Scientist: The target is a SUKH-4 family immunity protein from Deinococcus, possibly one domain of it: MSTSVNELEQLICQEWHGQLLQQTGNPAVLNRVTLDFLERVGLPEKATDGAMFNMAFLPADQFQSVVDAVDRGTVIGTVDHEHPLVVRESDGFVFIAEKSPWFFLNSSLTALLGCVAMYHREFILNPEDAGEPDGGDDADGIGTPVTRARAQRLRERLEHLDADALNPALGDADGVTYWGFIVEEIEAGII

The starting 65-residue minibinder is: MTKEELAKFLEKMIKETGSFDKAREIAKEIFGNNPEYKELYKLALKKIDFFERKDKLLSGGKIKN

Predicted starting complex, target first:
């Protein structure tokens, strides 16, 4: 637990060096783990940029409480300029909450930012894994040995950083989590 | 054209037309009738399919087919 949190925070600080705004006076509806992260580490000042999604975070005085049938949470930002990013009060799980049920993303805000940092540095900025069509045997359109290996590396990195990121029990009706969808996109050579 | 440039172009077309099927028609007109763009056209269709799946997963299908 503490070793994984340290690794996640190192990824976050390396990715957003000098651009994290620590926040105090955060809304009371956030759970203790989330409040500690916001006060000690903070959130990126500027919107993230990436092939899979763009995140933008609200200032703490603009965080908004949200409730659906059984869950309470706090809107702390958006994904892709429109989908609410919500931290659930009870356990700190992070969701994309456009509609009910909320769509699971990561088991904590720390895990989300760490996984996004890892993904950006190791998969988006790595030109040797850029996934050009290689002209090889891709008759099925599912991907090539290169893109399948790349997807497996992403799966392994995600499972290490957040054991719940690919957990089918937290996925949609087909057991697919948001990160699971991204892994599939990598395998297909889309990203 | 990079994968990122293609994705941004297709996302714009989907947004402007309000339809994944119209975006596929545009992709066919631009890329699908020229043999030099065969691989780019295949990639474009895959990207539109993934944008459509993403729309269903995140919003329940706001954009038309």
């Amino acid at each position: 637990m503490s070793t994984s949190v340290n690794e996640l925070e190192q990824l976050i600080c390396q990715e957003w060096h000098g651009q994290l705004l620590q926040q105090t006076g955060n809304p009371a509806v956030l759970n203790r783990v989330t409040l500690d992260f916001l006060e000690r580490v903070g959130l990126p000042e500027k919107a993230t940029d990436g092939a899979m999604f763009n995140m933008a975070f609200l200032p703490a005085d603009q965080f908004q409480s949200v409730v659906d049938a059984v869950d309470r949470g706090t809107v702390i930002g958006t994904v892709d300029h429109e989908h609410p990013l919500v931290v659930r009060e009870s356990d700190g799980f992070v969701f994309i909450a456009e509609k009910s049920p909320w769509f699971f993303l990561n088991s904590s805000l720390t895990a989300l930012l760490g996984c996004v940092a890892m993904y950006h540095r190791e998969f988006i900025l790595n030109p040797e894994d850029a996934g050009e069509p290689d002209g090889g045997d891709d008759a099925d359109g599912i991907g090539t040995p290169v893109t399948r290996a790349r997807a497996q590396r992403l799966r392994e990195r995600l499972e290490h950083l957040d054991a719940d990121a690919l957990n089918p029990a937290l996925g949609d009706a087909d057991g697919v989590t948001y990160w699971g969808f991204i892994v599939e996109e990598i395998e297909a050579g889309i990203i | 054209m990079t994968k990122e440039e293609l994705a941004k172009f297709l996302e714009k077309m989907i947004k402007e037309t309000g339809s994944f099927d119209k975006a596929r028609e545009i992709a066919k007109e631009i890329f699908g009738n020229n043999p030099e763009y065969k691989e780019l056209y295949k990639l474009a269709l895959k990207k539109i399919d993934f944008f459509e799946r993403k729309d269903k997963l995140l919003s329940g299908g706001k954009i038309k087919n």

Where does it sit?

Colleague: Mainly, its third helix lies against the target's helix bearing Y178, F181, E184 and E185, with neighbouring strands and loops completing the site. Nothing here is measured; structures and binding effects are all computed.

Scientist: In that third helix, L43 grazes target G189 and I190, while L58 nestles against target H83, I96, F103 and Y178. What happens to binding with L43I/L58S?

Colleague: It is predicted to get far weaker, with no reliable pose. Small, polar serine probably leaves that hydrophobic patch uncovered, though the substitutions aren't separated here.

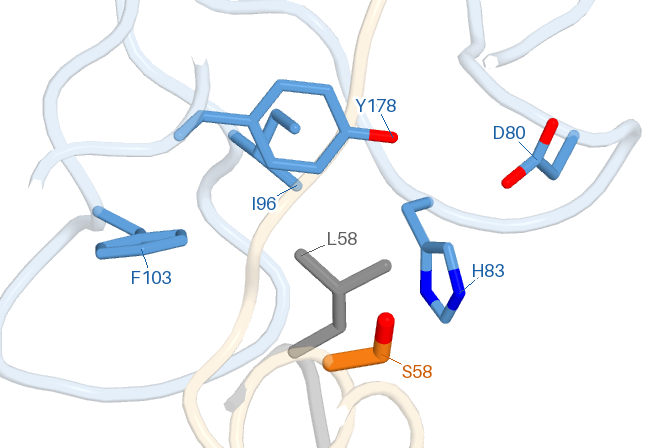
L58S overlaid on the earlier pose near target H83, I96, F103 and Y178, with the old side chain gray, the new orange and target residues blue. Throughout, dashed lines are the polar contacts of just the one model drawn; the text goes by what most predictions agree on, which may be fewer bonds.

Scientist: K3, in the first helix, hydrogen-bonds to the target's G189 backbone. Is K3D harmful or helpful?

Colleague: Neither, by prediction, so we keep K3. Aspartate makes no lasting contact, but binder K46 picks up the G189 bond, perhaps compensating.

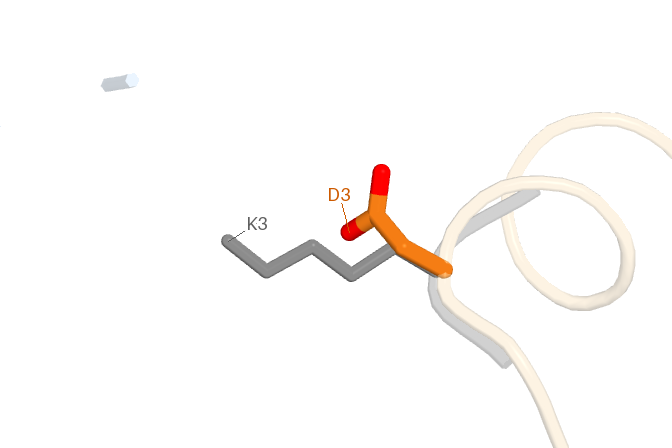
K3D, with the old binder overlaid on the new pose and no target residue near enough to draw.

Scientist: Back in the third helix, F50 rests on target F181, E184, E185, A188 and I190. K54 touches target F181 and pairs with D80. Is F50V/K54R likely to reinforce the interaction?

Colleague: No, it is likely to undermine it severely, and no dependable pose emerges. Valine may be too small to replace the ring, but arginine could share the blame.

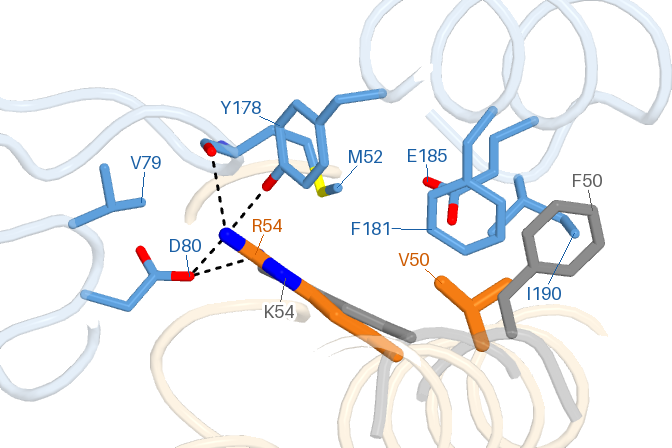
F50V/K54R near target D80, Y178, F181 and I190.

Scientist: Is F50E, changing only that ring, an improvement?

Colleague: No, it's a predicted step backward. Glutamate still touches target E185 and I190, but loses F181 and brings negative charge beside E184 and E185. Repulsion and lost packing probably outweigh a new salt bridge from binder K47 to E185.

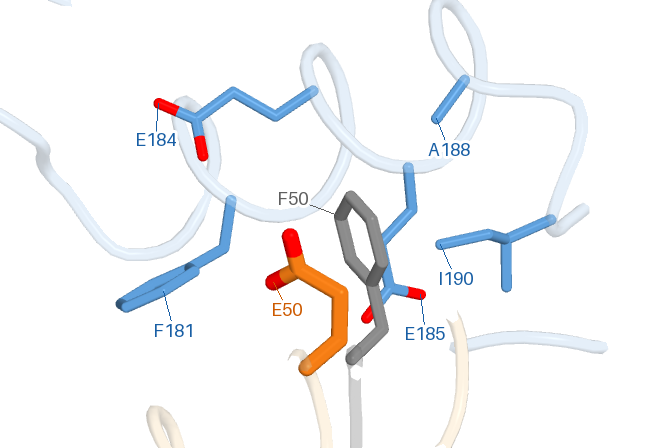
F50E beside target F181, E184, E185 and I190.

Scientist: How does L43V, at the leucine grazing target G189 and I190, compare in affinity?

Colleague: It is predicted to outperform the start and becomes the working design. Valine makes no consistent target contact and binder K3 loses its G189 bond, so the contacts don't explain the gain.

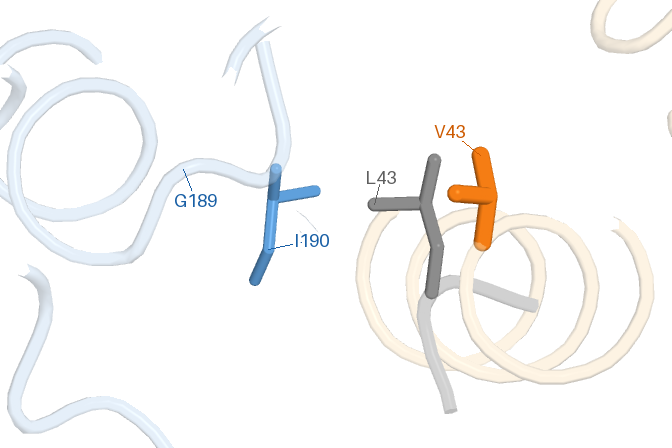
L43V near target G189 and I190.

Scientist: Is binding enhanced by L58N, replacing the leucine against target H83, I96, F103 and Y178?

Colleague: No, it is greatly diminished in the prediction, with no trustworthy pose. Asparagine is near leucine's size but polar, suggesting that this patch needs a hydrophobic partner. That fits the serine result too.

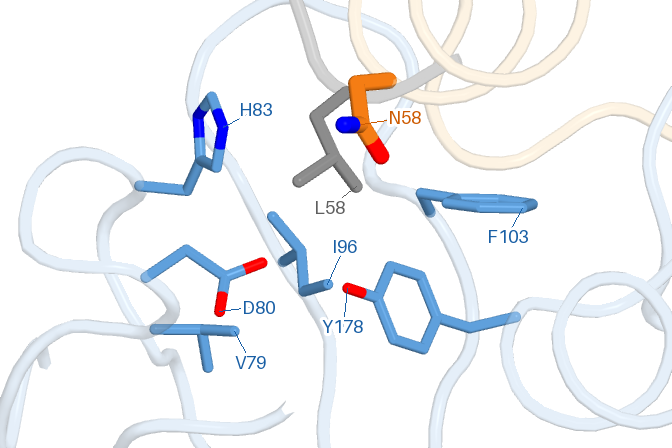
L58N among target H83, I96, F103 and Y178.

Scientist: Next door, S59 now only brushes target H83, E98 and K99. What happens with S59T?

Colleague: Predicted binding improves, and T59 joins the working design. Threonine settles against target E98, plausibly helped by its extra methyl, although binder L58 loses contact with H83.

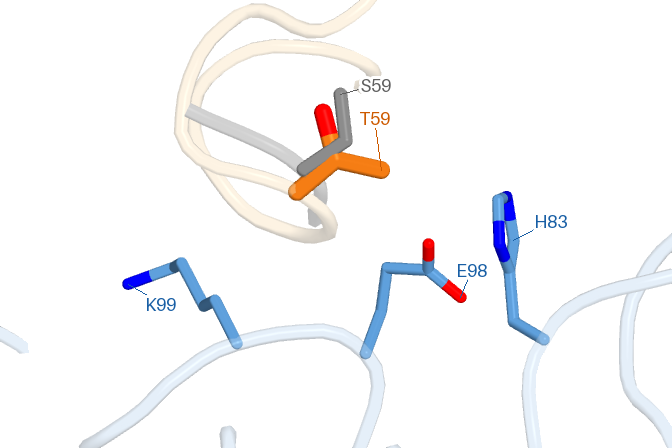
S59T near target H83, E98 and K99.

Scientist: F50 now contacts target M52, F181, I182, E185 and I191. Is F50M harmful or helpful?

Colleague: Very harmful, the prediction says, leaving no convincing pose. Hydrophobicity alone seems insufficient; a flexible chain may not fill the space as a flat ring does.

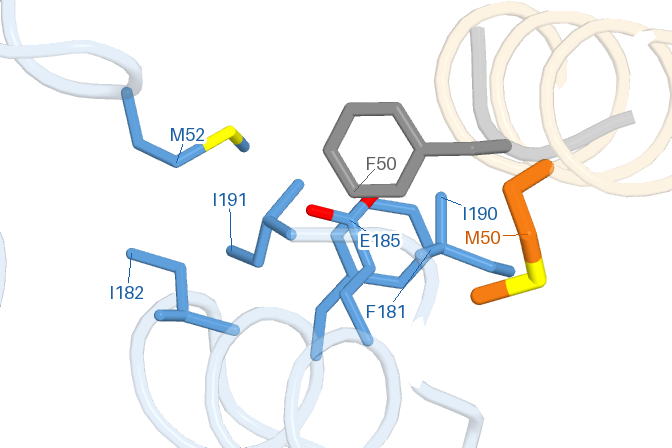
F50M amid target M52, F181, I182, E185 and I191.

Scientist: Is F50H, at that same spot, likely to reinforce the interaction?

Colleague: No, it likely undermines it, though less than methionine. Histidine touches target F181, E185 and I191 and hydrogen-bonds to E185, but loses M52 and I182. A smaller, more polar ring seems only a partial substitute.

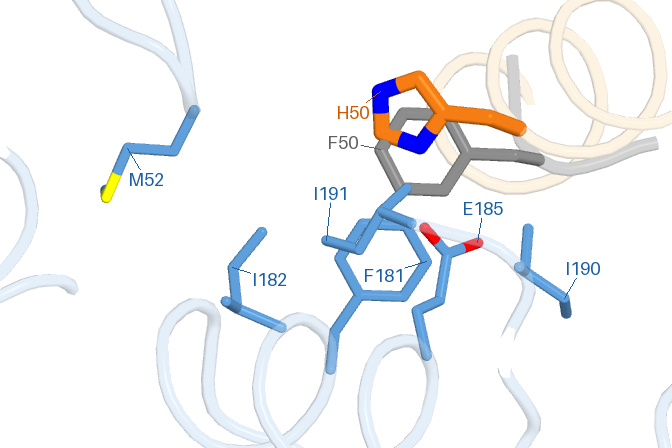
F50H amid target M52, F181, E185 and I191.

Scientist: Further along the helix, R53 lies on target F181 and forms salt bridges with E184 and E185. L57 covers target F103 and F181. Is R53K/L57V an improvement?

Colleague: No, it's a large predicted step backward. Lysine keeps F181 and E184 but loses E185. Valine keeps both partners and adds target D172 and a backbone hydrogen bond to K99, while binder F50 loses target M52 and F181. The smaller side chains may shift the helix, but neither can be singled out.

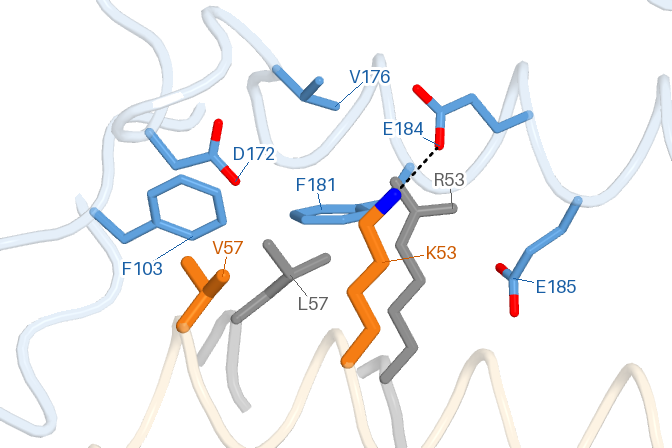
R53K/L57V near target F103, D172, F181, E184 and E185.

Scientist: K47 hydrogen-bonds to the target's I190 backbone, one turn from F50 and its contacts around target M52 and F181. How does K47M/F50Y compare?

Colleague: It outperforms the working design in predicted affinity and replaces it. Both new residues touch target M52. Tyrosine also hydrogen-bonds to that residue's backbone and lies against F181, E185, I190 and I191. In the binder's first helix, E4 gains target G50 and A51, and A7 reaches M52. Wider coverage of this loop may explain the pair's gain.

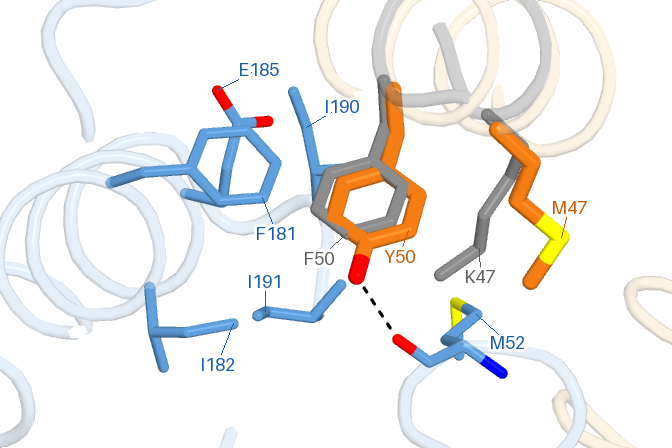
K47M/F50Y near target M52, F181, E185 and I190.

Scientist: E4 touches target G50 and hydrogen-bonds to the A51 backbone, A7 meets target M52, and K8 rests on target A51. Does E4Q/A7G/K8D enhance binding?

Colleague: No, predicted binding is diminished. Glutamine keeps G50 without the hydrogen bond, and the other two merely skim A51. Binder R53 also loses target F181 and E184. Glycine removes a packing methyl and may loosen the helix, but the effects are entangled.

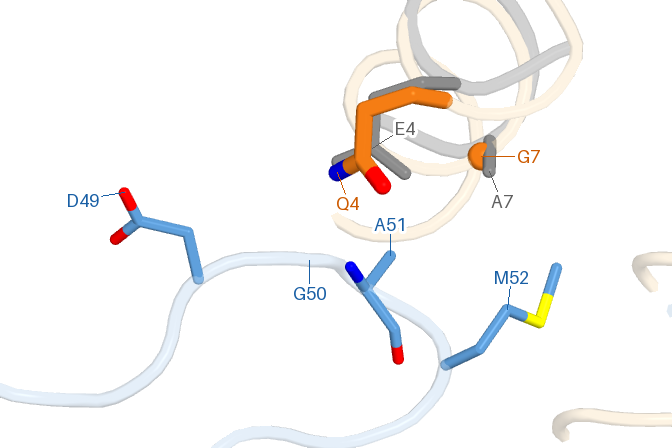
E4Q and A7G beside target D49, G50, A51 and M52.

Scientist: What happens with E4Q alone, at that contact with target G50 and A51?

Colleague: Binding is again predicted to weaken. Glutamine only grazes target D49, G50 and A51, and the hydrogen bond disappears. The carboxylate is probably the better partner for that backbone.

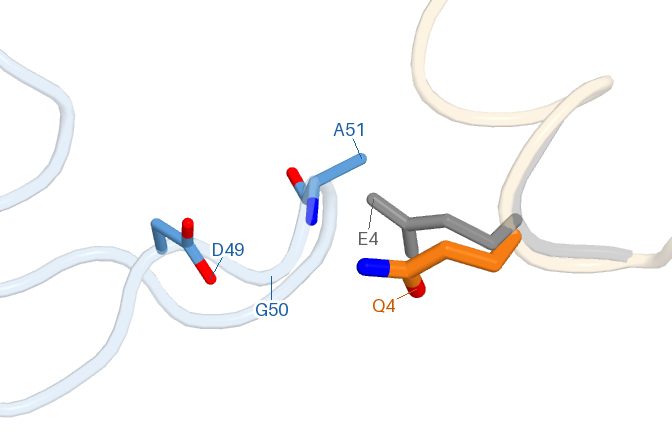
E4Q beside target D49, G50 and A51.

Scientist: K46, in the third helix, leans on target I190. Is K46P harmful or helpful?

Colleague: Neither, in the prediction, so K46 stays. Proline also touches I190, which may be enough here, despite its tendency to strain helices.

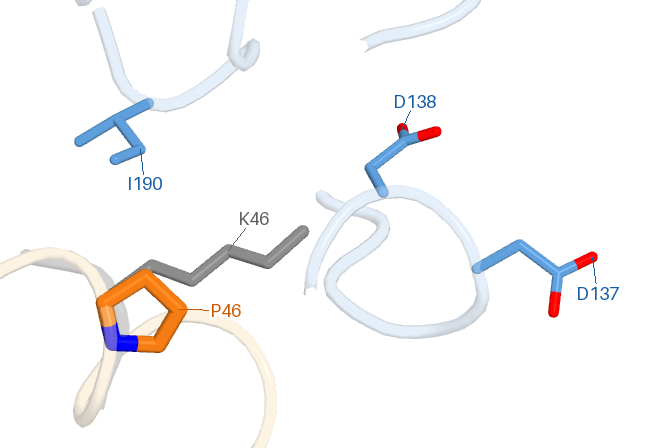
K46P near target D137, D138 and I190.

Scientist: I26, in the second helix, has no persistent target contact. V43 now touches target P133, and Y50 bonds to the target's M52 backbone while contacting F181, E185, I190 and I191. Is I26K/V43L/Y50F likely to reinforce the interaction?

Colleague: Yes, likely reinforced, and we keep all three. K26 makes no lasting contact, L43 meets target I190, and F50 lies across target F181, E184, E185, A188 and I190. Binder K3 and K46 hydrogen-bond to the target's G189 and A188 backbones, respectively. No single substitution earns the credit, but the tyrosine hydroxyl appears dispensable.

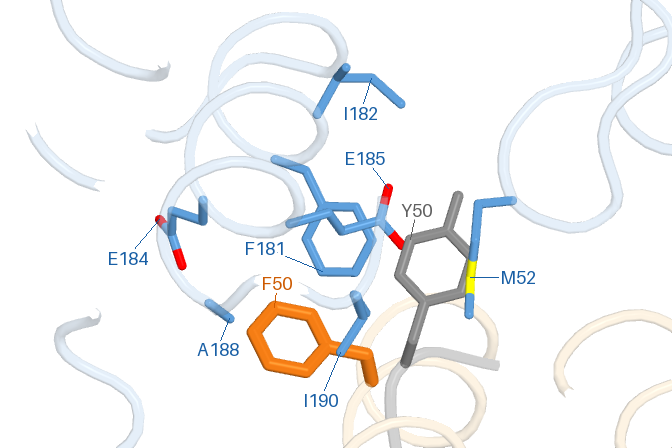
Y50F near target M52, F181, E184, E185, A188 and I190.

Scientist: Which design is best overall?

Colleague: That one, predicted to bind far better than the start, with a confidently modelled interface. Positions 43 and 50 have reverted, so it differs only by I26K/K47M/S59T: MTKEELAKFLEKMIKETGSFDKAREKAKEIFGNNPEYKELYKLALKMIDFFERKDKLLTGGKIKN

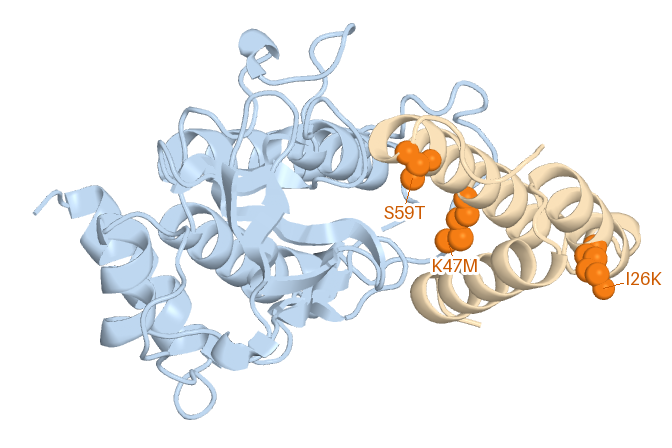
The final complex, with the target pale blue, the binder pale orange and side chains differing from the start as orange spheres.

Scientist: So what does this target want?

Colleague: The predictions favor two hydrophobic anchors on the binder: phenylalanine or tyrosine at 50, over target F181 and I190, and leucine at 58, against target I96, F103 and Y178. Around them, they favor E4 for the target's A51 backbone and T59 against target E98.

Support for M47 and A7 on target M52, R53 and K54 pairing with target E184 and D80, and L57 on target F103 comes only from combined substitutions. Binder positions 3, 43 and 46 look more tolerant. The predictions argue against polar residues at 58, glutamine at 4, and anything at 50 lacking a large aromatic ring, including an acid beside the target's glutamates.